# Designing a minibinder against the thioesterase YigI

The target is the medium/long-chain acyl-CoA thioesterase YigI from Xanthomonadaceae.

Target sequence: MTDAHAPAADFADRVRACFDLQPAMHLIGAELTRVDAGEVEIAMAHRDTLTQQHGFIHAGIVTTLVDSACGFAALSLMPAGSDVLSVEFKLNLLRPAAGTRFRAVGTVLKPGRTLMITRGDIFADQEGTSVLVATMLATMIRR

Starting binder sequence: GVDWDEGRAEEFVKKLIRLLRRYGMEKEEVIRFLAEEAFEDLKDMGLVEGATLEEFKEFVEELYDELSQ

Modelled complex:
């Protein structure tokens, strides 16, 4: 299916450059593991400093990872020199964020010229299993 | 004019105004940006589909002024 958006040839390099400059990604130990046009995956390992009082990844940290994945997915479809801002998002926590590794996949559902609707899914991995622990619907704006 | 869902549009456009102000845009810049860059997307989303550009600009200005009180 053809969407009106075609990414610039260097979109992956630009997303990686933006990712590398974000102190928050470094703070949570995030890694940019995949960049496709309109779809980005970032991952992080479990660490006790990221958890709430029962040992699950804090919902705010879950939000940081998946909101970022949504924003990078949107950025991958934007022209060079663009900046991306989150307008709004809703996170639904589905299961405890328990696992050794967490992957957030951001996907553009509806590209626009300036506004993009995205979905983010975050998975907890442990011992060969992968469980969806939260999902987000987010609106991103190009500046 | 043409009726459109002002309540749903109002809520969303206020979010955009608040965001753009936080990003450092002044009133005239906010109105211009939303009119020139976002209006067509908002129409495509079904939020302001019956509005003219001038009606939309006036709507944005009214909302901006509300948020500045």
């Amino acid at each position: 299916m053809t969407d009106a958006h075609a990414p610039a040839a260097d979109f992956a390099d630009r997303v990686r450059a933006c990712f590398d400059l974000q102190p928050a990604m470094h703070l949570i130990g995030a890694e940019l593991t995949r960049v496709d046009a309109g779809e980005v995956e970032i991952a992080m390992a479990h660490r006790d400093t990221l958890t709430q009082q029962h040992g699950f990844i804090h919902a705010g940290i879950v939000t940081t990872l998946v909101d970022s994945a949504c924003g990078f997915a949107a950025l991958s479809l934007m022209p060079a020199g663009s900046d991306v801002l989150s307008v709004e998002f809703k996170l639904n926590l589905l299961r405890p964020a328990a696992g050794t590794r967490f992957r957030a996949v951001g996907t553009v559902l509806k590209p626009g010229r300036t506004l993009m609707i995205t979905r983010g899914d975050i998975f907890a991995d442990q011992e060969g299993t992968s469980v969806l622990v939260a999902t987000m619907l987010a609106t991103m704006i190009r500046r | 004019g043409v009726d459109w869902d002002e309540g749903r549009a109002e809520e969303f456009v206020k979010k955009l105004i608040r965001l753009l102000r936080r990003y450092g845009m002044e009133k005239e810049e906010v109105i211009r940006f939303l009119a020139e860059e976002a209006f067509e997307d908002l129409k495509d989303m079904g939020l302001v589909e019956g509005a003219t550009l001038e009606e939309f600009k006036e709507f944005v200005e009214e909302l901006y002024d509300e948020l500045s009180q």

All structures and binding changes described here are computational predictions, not experimental observations.

## The target's 112–114 loop and nearby strands

Trial 1 makes K15H and D41W in the starting design, our first template (the best design so far). In summary, the prediction is a large setback. In the template, binder Lys15 forms a salt bridge with target Glu88, and binder Asp41 hydrogen-bonds to the backbone of target Arg113, Thr114 and Leu115. The variant cannot be placed reliably, but histidine is mostly uncharged and tryptophan has no carboxylate, so both interactions probably suffer.

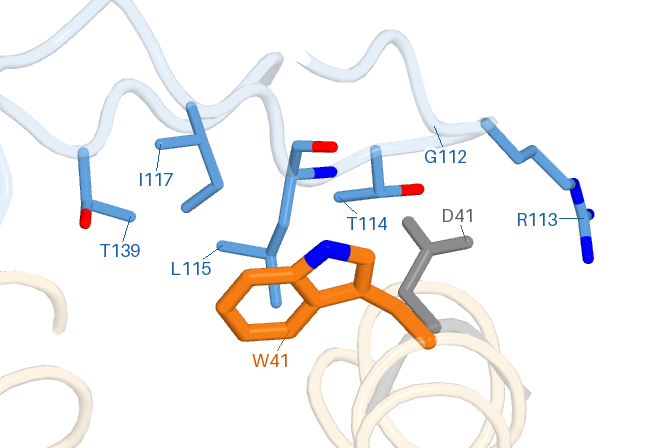
D41W laid onto the template's pose near target Gly112 to Leu115, with the old side chain gray, the new one orange and target residues blue. Only one of the repeated predictions is pictured each time, with dashes for its possible hydrogen bonds; the text follows the consensus of the predictions, so the two can differ.

Following F12L and Y23S in trial 2, the binder is predicted to bind about as strongly as before, and the template stays. Binder Phe12 rests against target Val87, Leu115 and Thr139, whereas leucine only grazes the surface. Binder Ser23 keeps a hydrogen bond to target Arg143 but gives up the tyrosine's contacts with Asp83 and Leu85. New packing may compensate: binder Leu16 reaches target Leu115, and binder Met45 meets target Ile117.

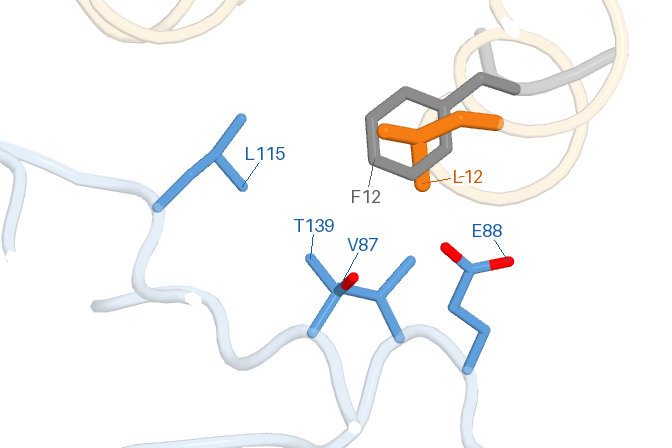
F12L beside target Val87, Glu88, Leu115 and Thr139.

Trial 3 combines A38N and D44H, and the variant is predicted to perform far worse than the template. Binder Ala38 lightly brushes target Thr114, while binder Asp44 pairs with target Lys110. No dependable structure emerges for the variant. A larger polar residue at 38 may crowd the target loop, and histidine at 44 cannot supply a negative charge.

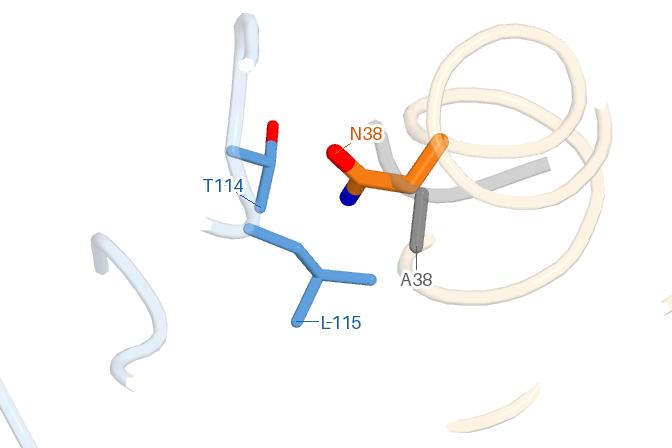
A38N overlaid on the template's pose, with target Thr114 and Leu115.

Trial 4, F12H with D44W, likely loses to the template on predicted binding, and by a wide margin. The binder's placement becomes uncertain. Histidine brings polarity to a position facing target Val87 and Leu115, and tryptophan removes the acid that pairs with target Lys110. Either edit could be responsible.

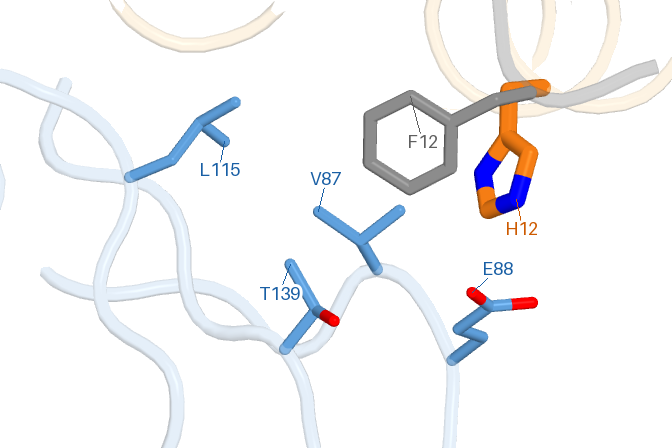
F12H with target Val87, Glu88, Leu115 and Thr139.

What K15R and D41E do in trial 5, basically, is reduce predicted binding. Both edits preserve charge and the main contacts: binder Arg15 still bridges to target Glu88, and binder Glu41 still bonds to the backbone of target Arg113 through Leu115. The contacts do not explain the loss, though longer, more flexible side chains may cost more to hold in place.

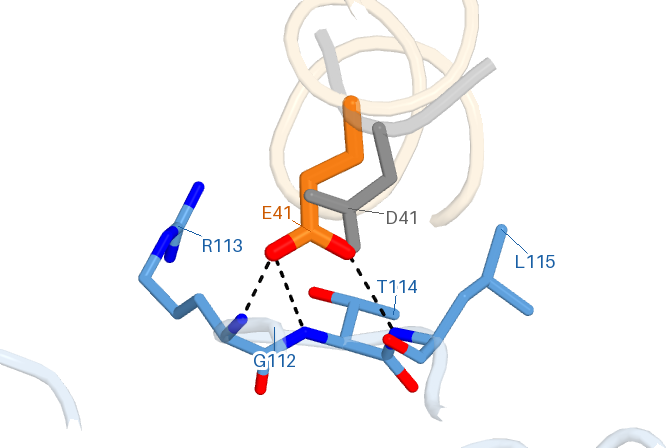
D41E beside target Gly112, Arg113, Thr114 and Leu115.

Trial 6 introduces D41N and D44S, and predicted affinity goes down sharply, with no trustworthy binding geometry. Asparagine is about the size of aspartate but exchanges a charged oxygen for a hydrogen-bond donor, probably a poor match for the target's backbone NH groups. The salt bridge to target Lys110 also loses its acid, so the two effects cannot be separated.

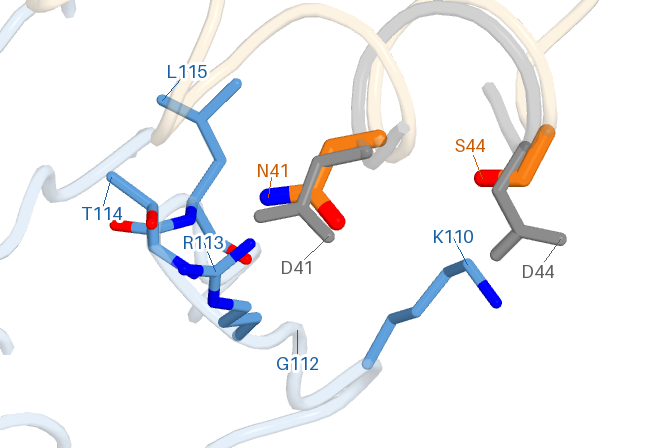
D41N and D44S laid onto the template's pose, with target Lys110 and Gly112 to Leu115.

## The surface around target Leu85 and Val87, and the neighboring loop

For trial 7, L19A with L42F, the computed verdict is a major setback. Binder Leu19 covers target Leu85 and Val87, and binder Leu42 lies against target Leu115. The variant has no reliable placement. Alanine plausibly leaves a hydrophobic patch uncovered, while phenylalanine may be too bulky for the space at 42.

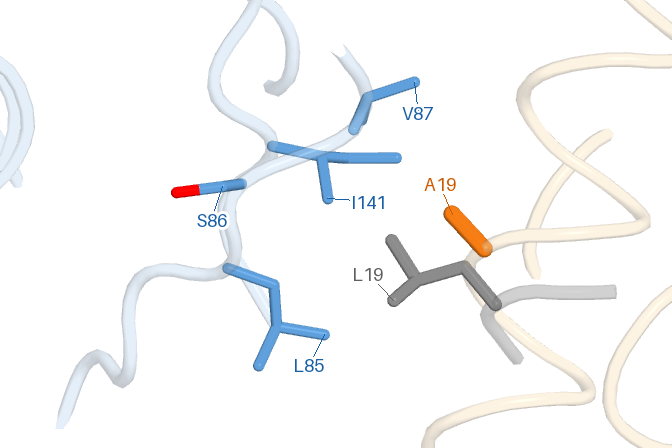
L19A facing target Leu85, Ser86, Val87 and Ile141.

Following V2M and Y23E in trial 8, the binder is expected to bind more strongly. Binder Tyr23 hydrogen-bonds to target Asp83 and Arg143; glutamate instead forms a salt bridge with that arginine and still touches target Leu85. Binder position 2, in a loop, makes no lasting target contact before or after, so the new charge pair is the likelier cause. Both edits enter the template.

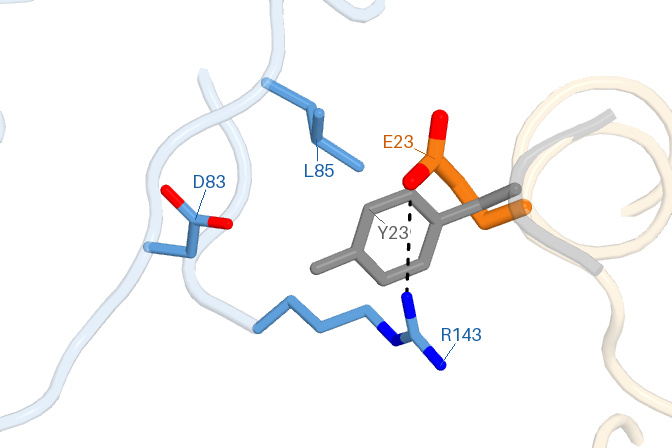
Y23E with target Asp83, Leu85 and Arg143.

In trial 9, the E37W and D41H variant performs far worse than the template in the prediction. Binder Glu37 contacts target Thr114 and pairs with target Arg142, while binder Asp41 holds the loop backbone. Replacing both acids with rings leaves no credible complex, perhaps through a mixture of crowding and lost polar interactions.

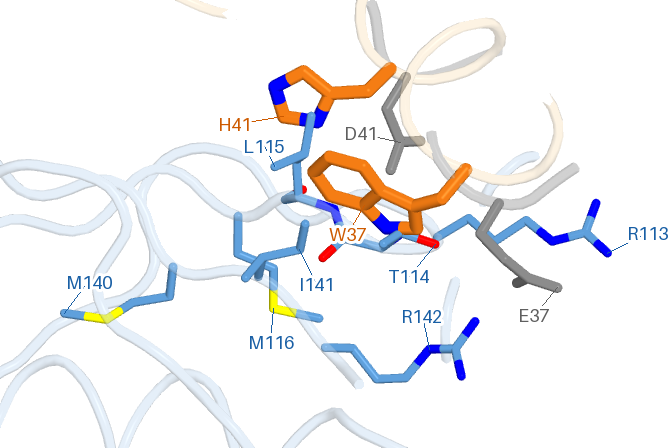
E37W and D41H overlaid on the template's pose, near target Arg113 to Met116 and Met140 to Arg142.

Against the template, L19Q with E23I in trial 10 likely loses on modelled binding. Binder Gln19 gains a hydrogen bond to the backbone of target Ser86 but lets go of Leu85. Binder Ile23 touches target Leu85 and Arg143 without a salt bridge. Elsewhere, binder Phe12 leaves target Val87, while binder Leu16 and Met45 gain packing. These gains apparently fail to repay the lost charge pair and nonpolar cover.

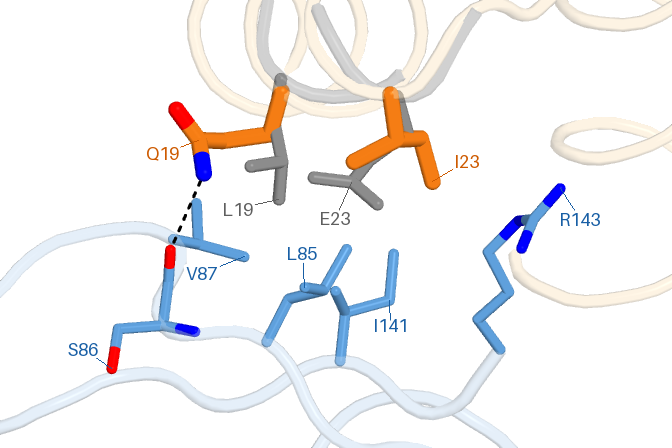
L19Q and E23I beside target Leu85 to Val87, Ile141 and Arg143.

The effect of F12S and L16K in trial 11 is to cut predicted binding severely. In this template binder Phe12 lies against target Val87, Glu88 and Thr139, whereas serine makes no persistent contact. Binder Lys16 keeps the leucine's contact with target Val87 and adds Leu115, but placing a charge among nonpolar groups is probably costly. Extra packing by binder Ala38 and Met45 does not rescue the variant.

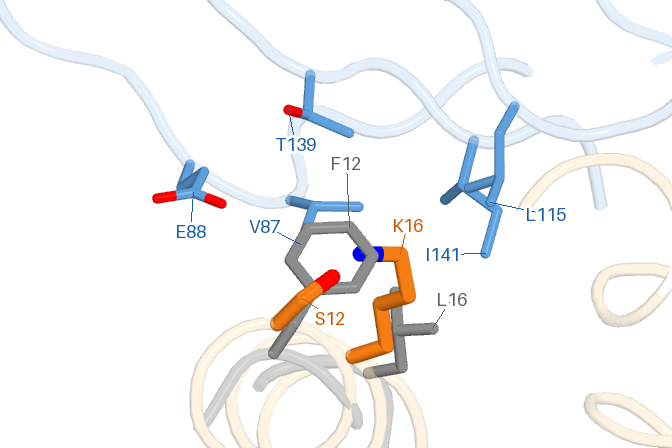
F12S and L16K with target Val87, Glu88, Leu115, Thr139 and Ile141.

Trial 12 pairs E23I with D41T, and predicted affinity falls steeply. The model finds no convincing arrangement of the two proteins. Isoleucine cannot form the salt bridge to target Arg143, and neutral, branched threonine is unlikely to reproduce the aspartate's hold on the target backbone.

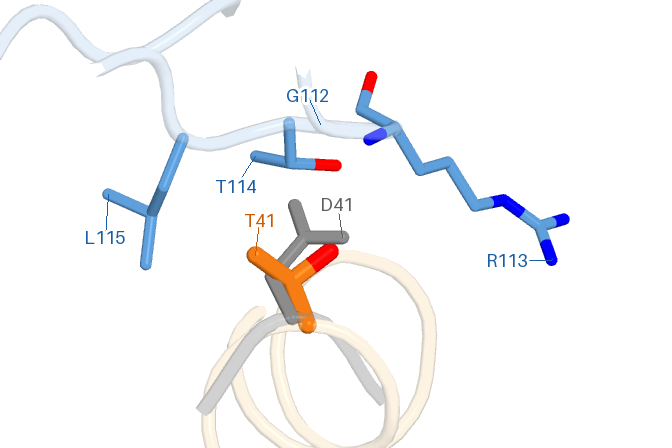
D41T laid onto the template's pose beside target Gly112 to Leu115.

## The patch at target Leu115 and Ile117, and the terminal arginines

Trial 13 makes F12L and M45F, and the predicted result is an improvement. Binder Met45 only skims target Leu115 and Ile117; phenylalanine packs against both, and against target Lys110 and Gly112. Binder Leu12 makes lighter contact than the ring it replaces, while binder Leu16 gains target Leu115 and binder Asp44 regains its bridge to target Lys110. A broad, rigid ring at 45 plausibly drives the gain, although it is not tested alone. Both edits are carried forward.

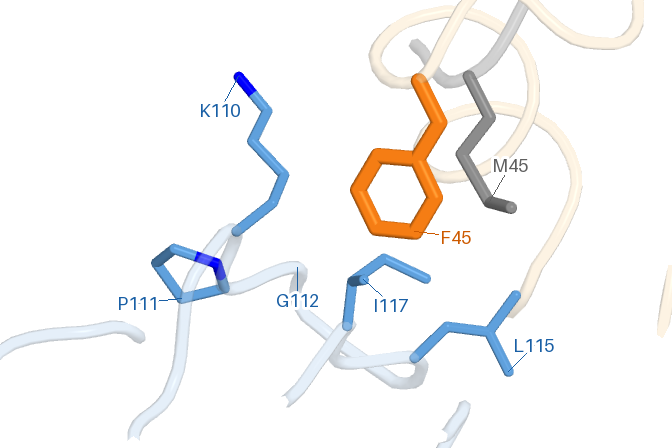
M45F with target Lys110, Pro111, Gly112, Leu115 and Ile117.

Following E23Y and F45M in trial 14, the binder is modelled to bind more weakly. Both edits restore starting residues. Binder Tyr23 touches target Leu85 but loses Arg143, and binder Met45 retains only target Ile117. This supports the proposed roles of the acid and the ring without showing which matters more.

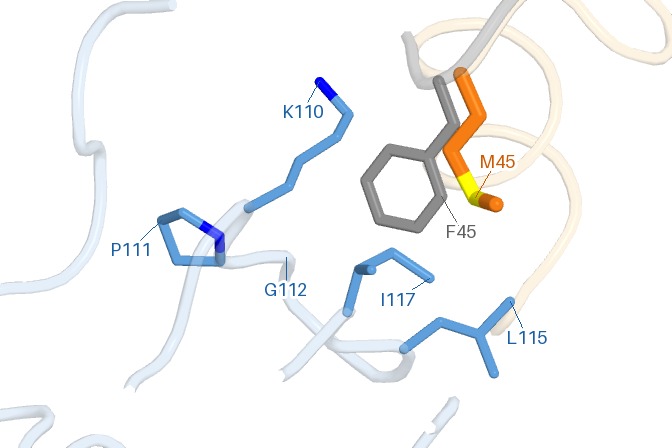
F45M beside target Lys110 to Gly112, Leu115 and Ile117.

In trial 15, the L19W and E37R variant is predicted to perform better than the template. Binder Trp19 keeps target Leu85 and Val87, extends to Ile141 and hydrogen-bonds to the Ser86 backbone. Unlike glutamine, it adds that bond while preserving the nonpolar cover. Binder Arg37 loses the glutamate's salt bridges to target Arg113 and Arg142, but adds hydrogen bonds to target Thr114 and the Arg142 backbone.

These gains seem to outweigh having like charges close together, even as binder Glu23 leaves target Leu85 and binder Asp44 leaves target Lys110. Binder Leu12 and Phe45 also gain packing, against target Thr139 and Pro111 respectively. Both edits join the template.

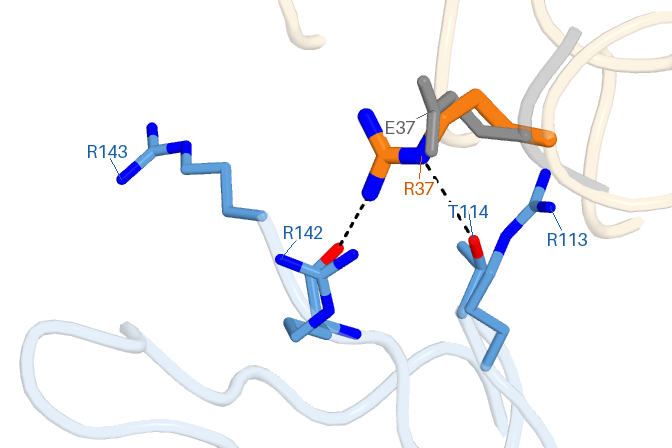
E37R with target Arg113, Thr114, Arg142 and Arg143.

## Target Thr139, Glu88 and the flanks of the loop

Trial 16, L12Q with D41Y, likely loses heavily to the template on computed binding. Binder Leu12 sits against target Thr139, and binder Asp41 still bonds to the loop backbone. With no reliable structure for the variant, we can only infer that tyrosine fits the aspartate's site poorly and that glutamine is too polar for position 12.

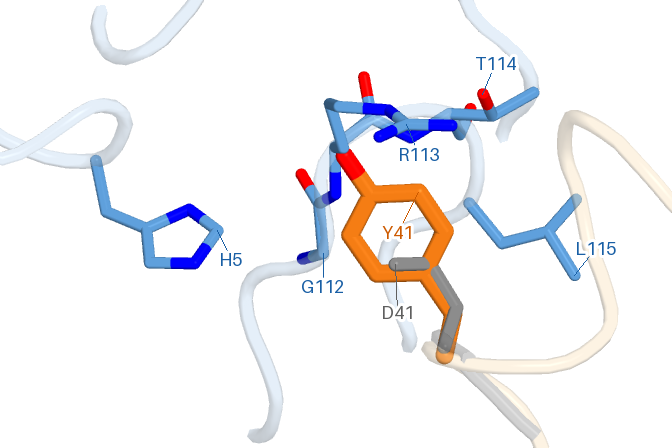
D41Y overlaid on the template's pose, with target His5 and Gly112 to Leu115.

What K15Y and F33I do in trial 17 is greatly reduce expected binding. Binder Tyr15 still touches target Glu88 but cannot form the salt bridge. Binder Phe33 spans target Thr114 and Ile141, whereas the shorter isoleucine has no stable contact. Binder Arg37 also loses a hydrogen bond to target Thr114, so the damage appears to involve both contacting helices.

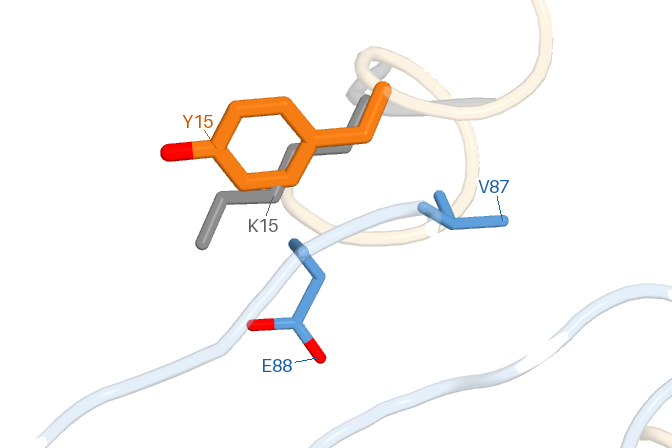
K15Y beside target Val87 and Glu88.

Trial 18 makes L12S and E36I, and predicted affinity goes down. Serine at binder position 12 loses the contact with target Thr139. Neither glutamate nor isoleucine at 36 consistently touches the target here, which points to position 12 as the more probable cause.

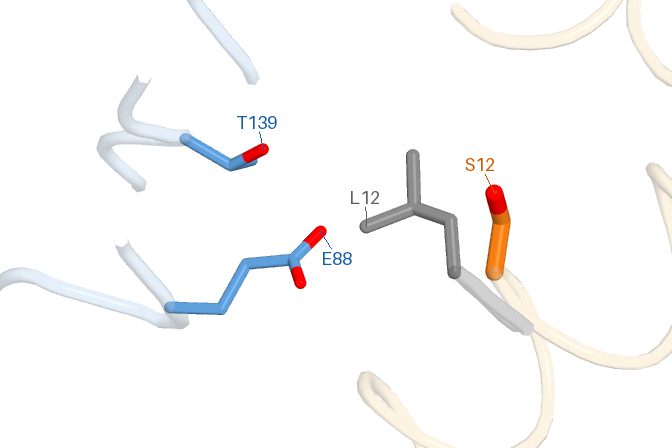
L12S with target Glu88 and Thr139.

Trial 19, R37T with F45Y, amounts to a large predicted setback, and the bound arrangement is uncertain. Threonine is probably too short to reach the backbone of target Arg142. Tyrosine adds a hydroxyl to a ring seated among target Pro111, Leu115 and Ile117, where it may lack room or a partner.

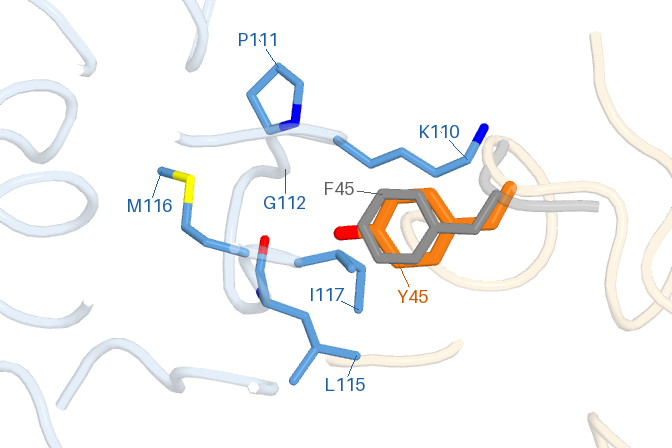
F45Y with target Lys110 to Gly112 and Leu115 to Ile117.

## The interface as a whole

The best design is the template from trial 15, carrying V2M, F12L, L19W, Y23E, E37R and M45F. It is predicted to bind far better than the starting design, and its interface is modelled with confidence.

Final binder sequence: GMDWDEGRAEELVKKLIRWLRREGMEKEEVIRFLAERAFEDLKDFGLVEGATLEEFKEFVEELYDELSQ

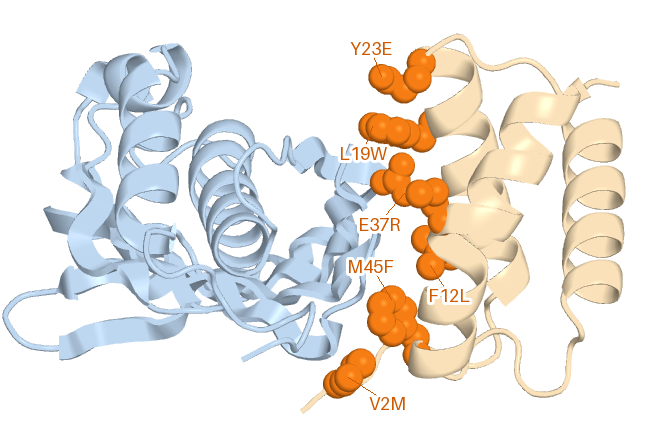
The final complex, with the target pale blue, the binder pale orange and side chains that differ from the start as orange spheres.

Because the edits come in pairs, the preference at each position is an inference. Most consistently, the predictions favor aspartate at binder position 41, bonded to the backbone of target Arg113 through Leu115. Every variant replacing it fares worse, the one with glutamate least so.

Around this anchor, the predictions favor broad nonpolar cover: binder Trp19 over target Leu85, Val87 and Ile141, binder Phe33 over target Thr114 and Ile141, and binder Phe45 over target Pro111, Leu115 and Ile117. Binder Leu16 and Leu42 fill in around target Leu115, and binder position 12 accepts leucine or phenylalanine. The favored polar contacts join binder Lys15 to target Glu88, binder Glu23 to target Arg143, and binder Arg37 to target Thr114 and the Arg142 backbone.

The predictions argue against polar residues at binder position 12, a charge at 16, smaller side chains at 19 or 33, and giving up the charge pairs at 15 and 23. Even close substitutes, such as asparagine at 41 or tyrosine at 45, call for caution.